# Recognizing a helical surface on cytochrome b-c1 complex subunit 6

A helical surface that mixes hydrocarbon with charge poses a double problem: a partner must cover the nonpolar side chains without stranding their charged neighbours away from water. Cytochrome b-c1 complex subunit 6 from green plants (Viridiplantae) presents such a surface, and the binder here is a nanobody of 124 residues. Every structure and outcome described is a computed prediction rather than an experimental result.

Target sequence: MSDEEVVDPKATLEVSCKPKCVRQLKEYQACTKRVEGDESGHKHCTGQYFDYWHCIDKCVAAKLFDHLK

Starting binder: QVQLVESGGGLVQPGGSLRLSCVASGFSFSDYSGRAMGWFRQAPGKEREGLSLILLYGGGVTSYSDSVKGRFTISRDNAKNTVYLQMNSLKPEDTAVYYCVAAFITISGIYDYWGQGTQVTVSS

Predicted complex (target, then binder):
């Protein structure tokens, strides 16, 4: 166990935002399952990954904005 | 020690534009996740009003109040440790002291640091 391990300070807000982004997470997870079964090697989930994190980041930004009022 | 210094305020005619700058010291825009910069304002005798906020991580997601959406744009320059507020189509109602704010997201809470403010006056 390292006493120098750094915990990402934004993690608490991101966890609180996960319930608001379930649809985006499910779309990403569905995409990863399709890529796992893809024999061509051409499929990817970059768009769904960014959609999920965009949703999380929008929620975090709104919570920060409300906190600072 | 976190310090924020605003500049770029002044007198401008209605319909005009100004760009505010806020130089941060005591932390780097590039060194950490979990940080945001924002702009607030306060007119005499009124409550402080939030205008805009930008995350310093990820894709740099922004948020705006309805009162300035479409007229004001927040942006940043990581190399200069500076956040900007571009203010267009200014109205007399925009007259206020404008404050830069830094928000630090930690496990124990959200901490904020404020600049001294810069005066913006919109008048004929």
């Amino acid at each position: 166990m390292s006493d120098e391990e750094v915990v990402d300070p934004k993690a608490t807000l991101e966890v609180s935002c996960k319930p608001k982004c379930v649809r985006q997470l499910k779309e990403y997870q569905a995409c990863t399952k399709r890529v796992e079964g893809d024999e061509s090697g051409h499929k990817h989930c970059t768009g769904q990954y960014f959609d999920y994190w965009h949703c999380i980041d929008k929620c975090v930004a709104a919570k920060l904005f409300d906190h600072l009022k | 020690q976190v310090q924020l210094v605003e500049s770029g305020g002044g007198l401008v005619q209605p319909g005009g534009s100004l760009r505010l700058s806020c130089v941060a010291s005591g932390f780097s825009f590039s060194d950490y996740s979990g940080r945001a910069m924002g702009w607030f304002r306060q007119a005499p005798g009124k409550e402080r009003e939030g205008l805009s906020l930008i995350l310093l991580y990820g894709g740099g997601v922004t948020s705006y109040s309805d009162s300035v959406k479409g007229r004001f744009t927040i942006s940043r320059d990581n190399a200069k440790n500076t956040v900007y507020l571009q203010m267009n189509s200014l109205k007399p109602e925009d007259t206020a002291v404008y404050y830069c704010v830094a928000a630090f997201i930690t496990i124990s809470g959200i901490y904020d640091y404020w600049g001294q403010g810069t005066q913006v006056t919109v008048s004929s």

Numbering runs sequentially along each chain, without an antibody scheme. Each step makes substitutions in the reference, the best binder so far, and is compared with it.

## Step 1: Isoleucine 105 to proline

Ile105, in the binder's CDR3 loop, rests against target Pro9, Leu13 and Leu64. With proline in its place, predicted binding is weakened relative to the reference. No reliable pose emerges, but proline may distort the loop by restricting its backbone. Isoleucine stays.

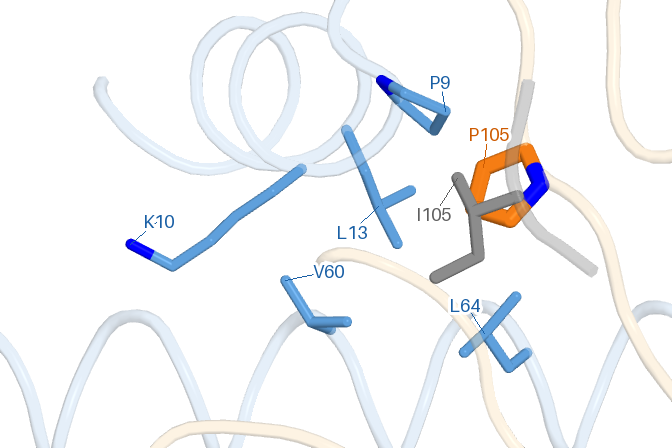
Isoleucine 105 to proline, with the old side chain gray, the new one orange, and target Pro9, Lys10, Leu13, Val60 and Leu64 blue. Only one of the repeated predictions is pictured each time, with dashes for its possible hydrogen bonds; the text counts only contacts that most of the models share.

## Step 2: Glycine 59 to arginine

Gly59, in the binder's CDR2, only grazes target Asp57. Put simply, arginine here is predicted to make the binder stick more tightly. The new side chain lies against target Phe50, suggesting a benefit from reaching an aromatic surface that glycine cannot cover. Arg59 is carried forward.

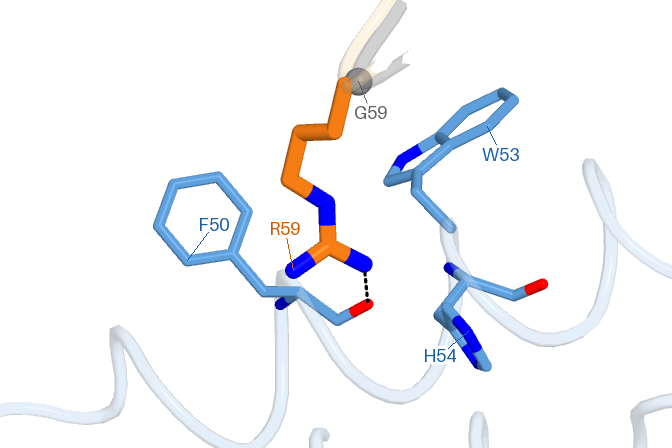
Glycine 59 to arginine, with target Phe50, Trp53 and His54.

## Step 3: Valine 61 to tyrosine, isoleucine 110 to glutamate

Binder Val61 contacts target Asp57 and Lys58, while binder Ile110 covers target Leu64 and His67 and makes a backbone hydrogen bond to the latter. If the binder undergoes both substitutions, its complex is expected to form far less readily. No dependable pose results, and neither is kept. Crowding by tyrosine or a charge beside nonpolar surface could each be responsible.

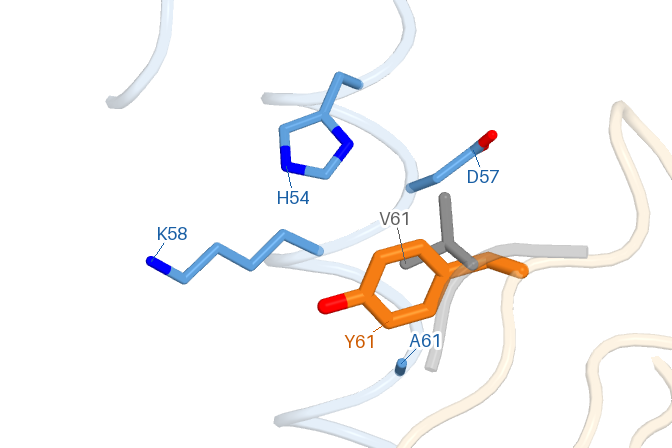
Valine 61 to tyrosine, with target His54, Asp57, Lys58 and Ala61.

## Step 4: Leucine 53 to isoleucine, arginine 59 to threonine, isoleucine 105 to methionine

Binder Leu53 touches target Ala61, Leu64 and Phe65; Arg59 meets target Phe50; and Ile105 meets target Pro9, Leu13 and Leu64. Predicted binding is essentially unchanged relative to the reference, which stays.

Ile53 keeps the same partners, Thr59 hydrogen-bonds to target Asp57, and Met105 lies against target Lys10 and Leu64. Elsewhere, contacts appear with target Val6, His54 and Leu64. The gains may offset those surrendered.

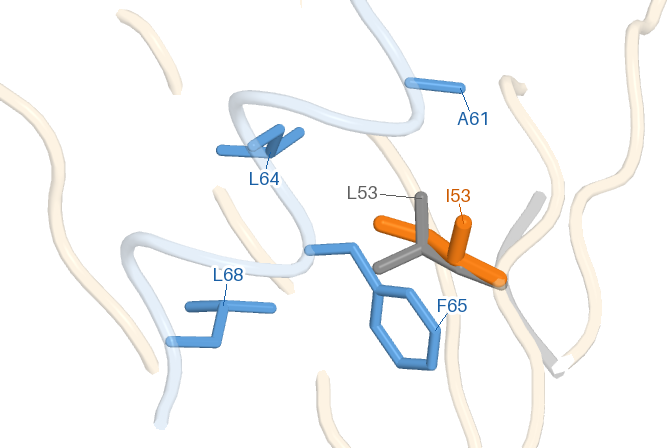
Leucine 53 to isoleucine, with target Ala61, Leu64, Phe65 and Leu68.

## Step 5: Tyrosine 57 to phenylalanine, arginine 59 to glycine, aspartate 112 to glutamate

Binder Tyr57, Arg59 and Asp112 contact target Lys10, Phe50 and Leu68, respectively. In short, this combination is predicted to make the binder stick less tightly, and it is discarded. The pose is uncertain. Undoing the arginine substitution probably contributes, although the other changes may also matter.

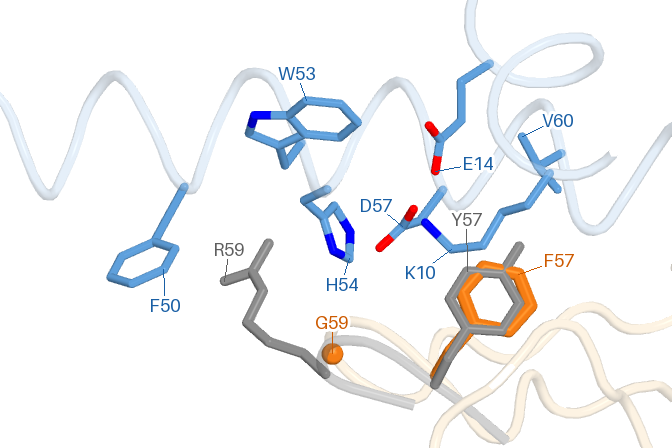
Tyrosine 57 to phenylalanine and arginine 59 to glycine, with target residues including Lys10, Phe50 and Asp57.

## Step 6: Leucine 53 to isoleucine, tyrosine 57 to aspartate

Binder Leu53 sits against target Ala61, Leu64 and Phe65, and Tyr57 against target Lys10. With these substitutions, the complex is expected to form less readily, so the reference stands. No trustworthy pose is available. Since Ile53 is tolerated in step 4, suspicion falls on losing the ring at binder position 57, even for a charge complementary to lysine.

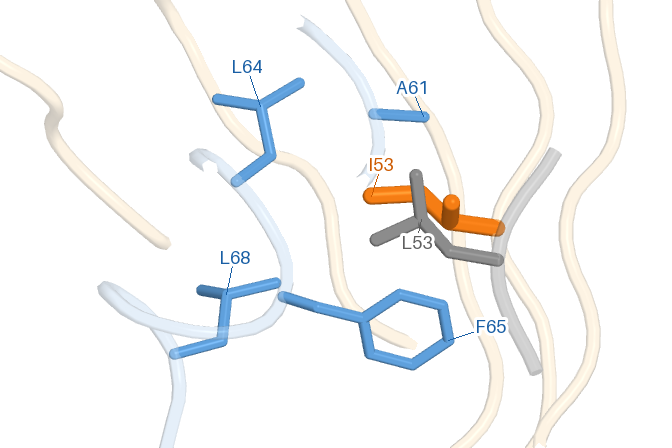
Leucine 53 to isoleucine, beside target Ala61, Leu64, Phe65 and Leu68.

## Step 7: Glycine 34 to tryptophan

Gly34, in the binder's CDR1, makes marginal contact with target Lys10. With tryptophan, modelled binding is weakened relative to the reference. The indole does rest on that lysine, so the contacts do not explain the loss; perhaps the loop needs glycine's flexibility. Glycine stays.

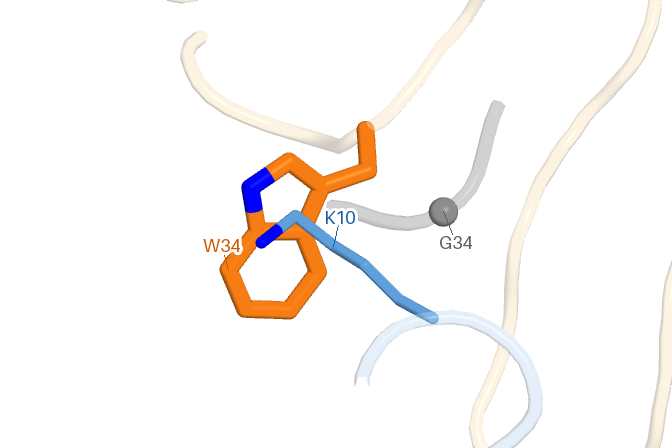
Glycine 34 to tryptophan, with target Lys10.

## Step 8: Serine 33 to asparagine

Binder Ser33 has no persistent contact with the target. Put simply, asparagine is predicted to leave the binder sticking much as before. Asn33 reaches target Lys10, but this contact apparently adds little, and the substitution is not adopted.

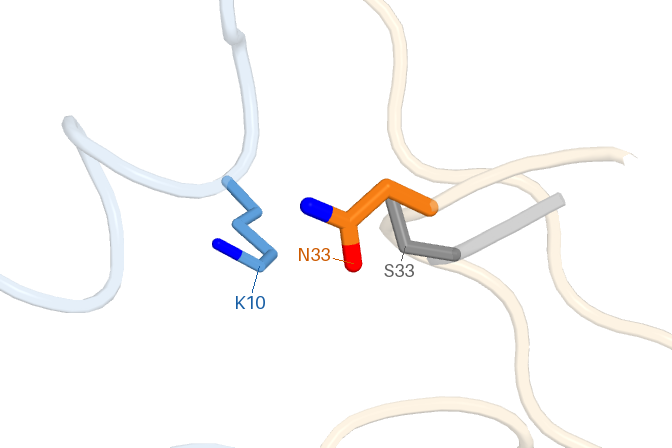
Serine 33 to asparagine, with target Lys10.

## Step 9: Aspartate 112 to tyrosine

Binder Asp112 lies against target Leu68. If it becomes tyrosine, the complex is expected to form less readily. The ring touches target His67 and Leu68, but binder Phe40 loses target Phe65, and binder Ala103 loses target Leu68. Local bulk seems to disturb the surrounding fit, and aspartate stays.

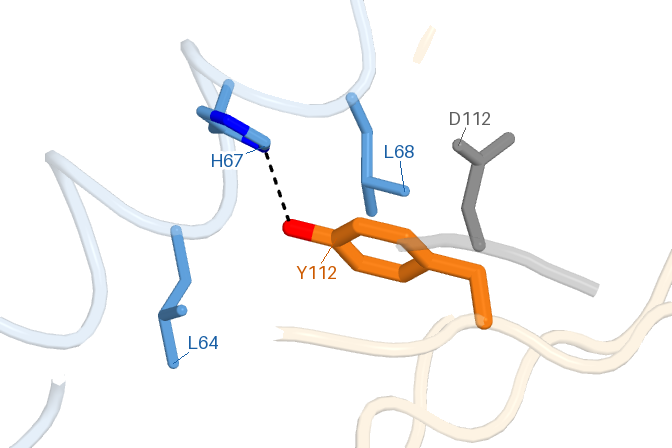
Aspartate 112 to tyrosine, with target Leu64, His67 and Leu68.

## Step 10: Arginine 59 to phenylalanine, isoleucine 107 to leucine, isoleucine 110 to threonine

Binder Arg59 meets target Phe50, Ile107 meets target Val7, and Ile110 meets target Leu64 and His67. Computed binding is weakened relative to the reference, which is retained.

Phe59 adds target Trp53 and Leu107 adds target Pro9, whereas Thr110 loses target Leu64 and the backbone hydrogen bond to His67. The smaller, polar threonine may cost more than the others supply, though its effect is not isolated.

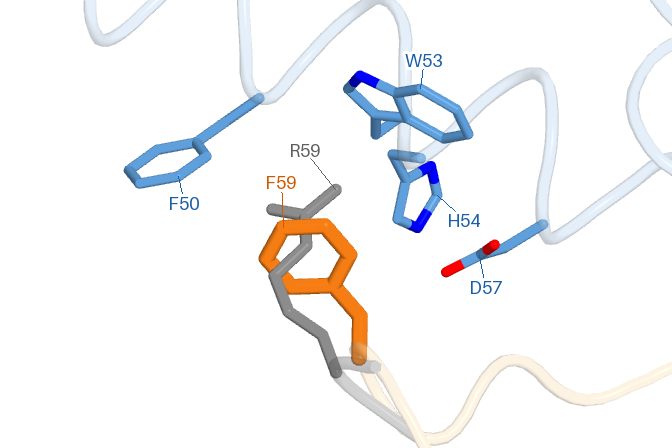
Arginine 59 to phenylalanine, with target Phe50, Trp53, His54 and Asp57.

## Step 11: Leucine 53 to tyrosine

Binder Leu53 nestles among target Ala61, Leu64 and Phe65. In plain terms, tyrosine is predicted to make the binder stick far less tightly. No reliable pose shows why, but this nonpolar patch may lack room for a rigid ring and a partner for its hydroxyl. Leucine stays.

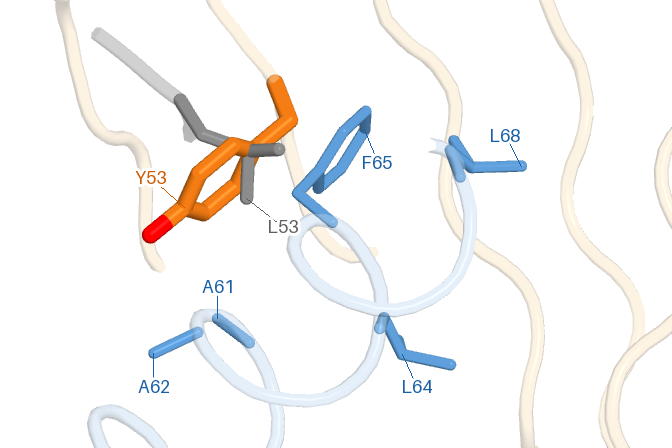
Leucine 53 to tyrosine, with target Ala61, Ala62, Leu64, Phe65 and Leu68.

## Step 12: Tyrosine 57 to tryptophan

Binder Tyr57 leans on target Lys10. If it becomes tryptophan, the complex is expected to form more readily. Trp57 keeps the lysine contact, reaches target Val60 and hydrogen-bonds to target Asp57. Indole probably suits this mixed surface because it combines a broad nonpolar face with an NH donor. Trp57 joins Arg59 in the reference.

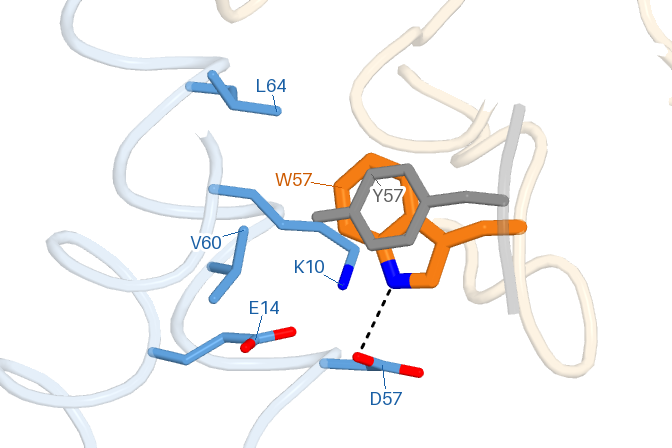
Tyrosine 57 to tryptophan, with target Lys10, Glu14, Asp57, Val60 and Leu64.

## Step 13: Leucine 55 to asparagine, tryptophan 57 to glutamine, isoleucine 110 to alanine

Binder Leu55 covers target Asp57 and Ala61; Trp57 engages target Lys10, Asp57 and Val60; and Ile110 covers target Leu64 and His67. Predicted binding is greatly weakened relative to the reference, and none of the substitutions is kept. The pose is unresolved. Removing nonpolar surface from both CDR2 and CDR3 is a likely cause.

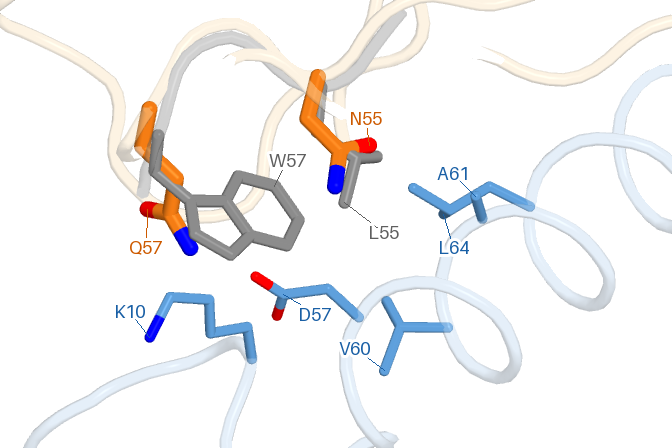
Tryptophan 57 to glutamine and leucine 55 to asparagine, laid onto the earlier design's pose, with target Lys10, Asp57, Val60, Ala61 and Leu64.

## Step 14: Alanine 103 to arginine, isoleucine 107 to methionine

Binder Ala103 touches target Leu68, and Ile107 touches target Pro9. Put simply, the pair is predicted to make the binder stick less tightly, and it is dropped.

Arg103 contacts target His67 and Leu68 and hydrogen-bonds to the backbone of target Leu64 and His67. However, Met107 only skims target Val7 and Pro9, and binder Ile110 loses target Leu64. The new hydrogen bonds may not repay the lost nonpolar packing.

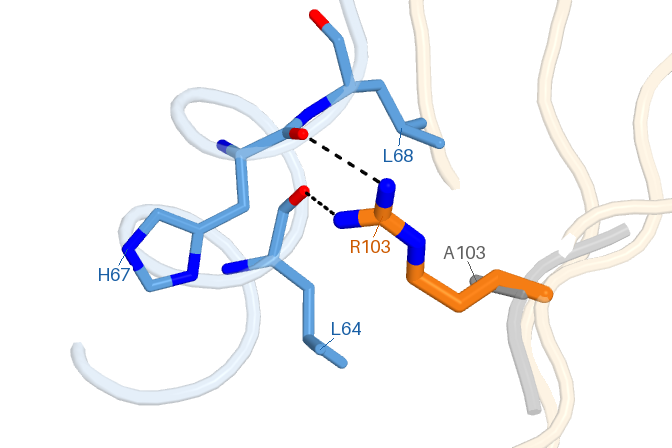
Alanine 103 to arginine, with target Leu64, His67 and Leu68.

## Step 15: Isoleucine 105 to leucine, isoleucine 107 to arginine

Binder Ile105 contacts target Pro9, Lys10, Leu13 and Leu64, while Ile107 rests on target Pro9. Predicted binding is improved relative to the reference, and both substitutions are carried forward.

Leu105 keeps those partners except Leu13, Arg107 brushes target Val6 through Pro9, and binder Ile110 gains target Pro9. The loop may settle better, and arginine may suit the target's acidic amino-terminal stretch, but neither substitution can be credited alone.

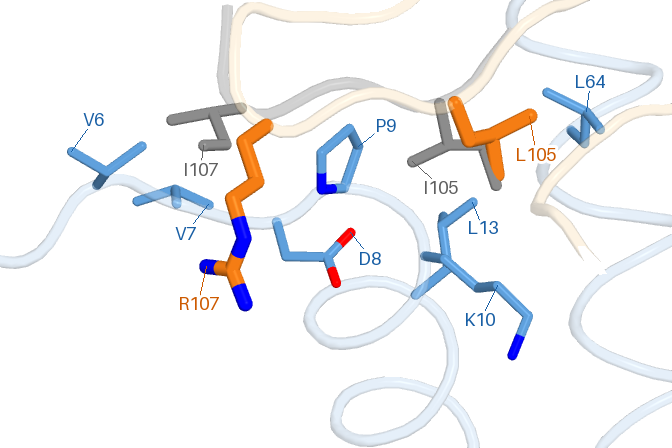
Isoleucine 105 to leucine and isoleucine 107 to arginine, with target Val6 through Lys10, Leu13 and Leu64.

## Step 16: Serine 33 to asparagine

In the current reference, binder Ser33 still lacks a steady target partner. If it becomes asparagine, the complex is expected to form about as readily. Asn33 finds no lasting partner either, which may explain the indifference, although binder Leu53 gains contact with target Ala61. The reference stands.

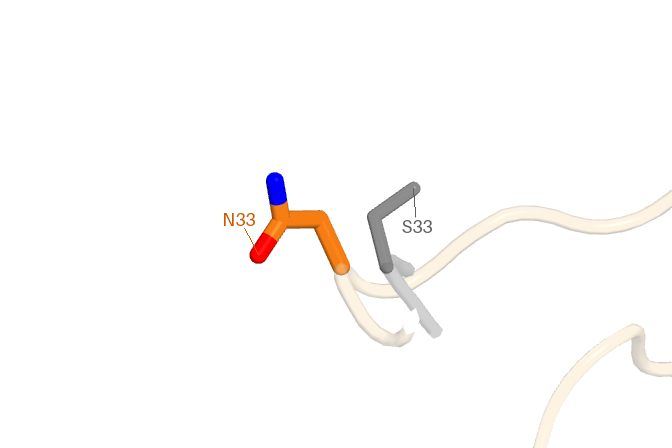
Serine 33 to asparagine, with no target residue near enough to draw.

## Step 17: Aspartate 112 to lysine

Binder Asp112 now only grazes target Leu68. In short, lysine is predicted to leave the binder sticking much as before. Lys112 lies along that leucine and hydrogen-bonds to its backbone, a gain perhaps offset by the cost of ordering a flexible side chain. The reference is retained.

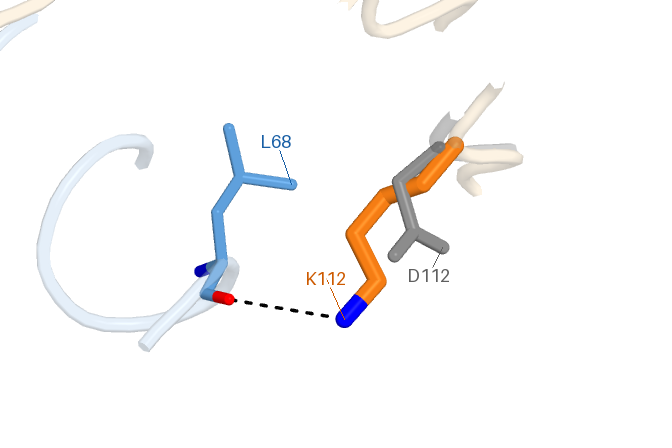
Aspartate 112 to lysine, with target Leu68.

## Step 18: Threonine 106 to arginine, arginine 107 to threonine, isoleucine 110 to leucine

Binder Thr106 and Arg107 lightly touch the target between Val6 and Pro9, while Ile110 contacts target Pro9, Leu64 and His67. With these substitutions, the complex is expected to form far less readily, and they are discarded.

Arg106 and Thr107 make only glancing contacts, and Leu110 loses target Pro9. Isoleucine's branching may matter, but these modest contact changes do not account for so large a loss.

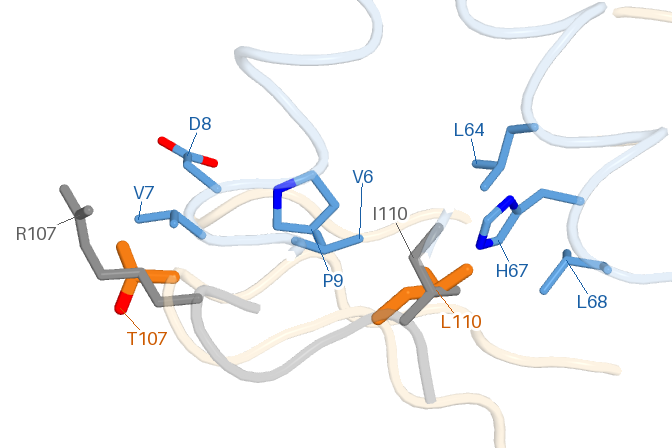
Isoleucine 110 to leucine and arginine 107 to threonine, with target Val6 through Pro9, Leu64, His67 and Leu68.

## Step 19: Serine 33 to asparagine, valine 61 to alanine, aspartate 112 to lysine

Binder Ser33 has no steady partner, Val61 contacts target Asp57 and Lys58, and Asp112 skims target Leu68. Predicted binding is improved relative to the reference, and all three substitutions are kept.

In the binder, Asn33 remains unengaged, Ala61 keeps valine's partners, and Lys112 rests on target Leu68 and hydrogen-bonds to its backbone. Binder Leu53 gains target Leu68, and Arg107 gains target Val6. Because Asn33 and Lys112 are each neutral alone, the smaller alanine may allow closer seating, but it is untested alone and the benefit may require the combination.

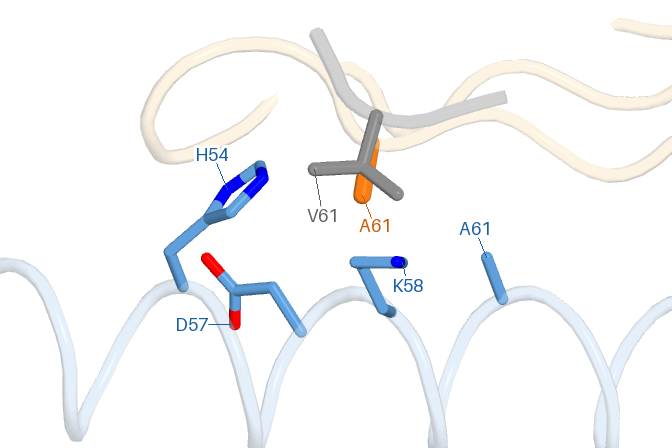
Valine 61 to alanine, with target His54, Asp57, Lys58 and Ala61.

## The resulting design

The best design overall is that of step 19, which carries Asn33, Trp57, Arg59, Ala61, Leu105, Arg107 and Lys112. Its predicted binding is far better than that of the starting binder, and its interface is modelled with confidence.

Final binder: QVQLVESGGGLVQPGGSLRLSCVASGFSFSDYNGRAMGWFRQAPGKEREGLSLILLWGRGATSYSDSVKGRFTISRDNAKNTVYLQMNSLKPEDTAVYYCVAAFLTRSGIYKYWGQGTQVTVSS

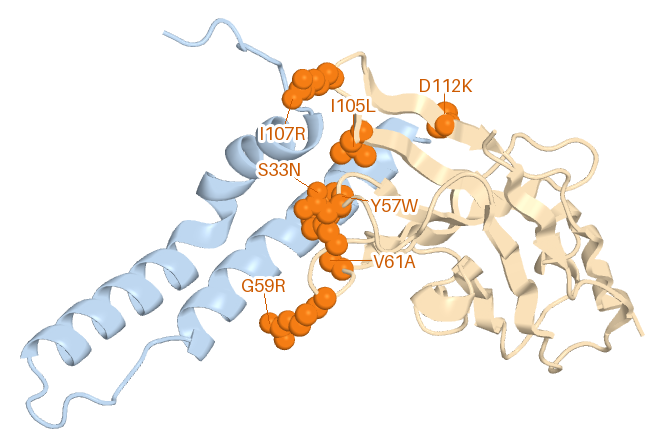
The whole final complex, with the target pale blue, the binder pale orange and the side chains that differ from the start as orange spheres.

## What this target asks of a binder

The predictions favor close nonpolar coverage of the target's Leu64, Phe65 and Leu68 and nearby Pro9. The binder supplies it through aliphatic side chains at 53 and 105, a small alanine at 103 and isoleucine at 110, supported by framework Phe40, Ser63 and Ser65. Every variant replacing Ile110 fares worse, although each also carries other substitutions.

Around target Asp57, the predictions favor binder Leu55, a compact residue at 61, and tryptophan at 57 for both packing and hydrogen bonding. Binder Arg59 helps when introduced, apparently by reaching target Phe50, though that contact is not evident in the final interface. Binder Arg107 and Lys112 suit the ends of the target chain, but accompany gains only in combination.

The predictions disfavor proline at binder position 105, tyrosine at 53 or 112, tryptophan at 34, and combinations that exchange central nonpolar side chains for polar ones. An added contact is no guarantee of better predicted binding, particularly when it displaces packing already in place.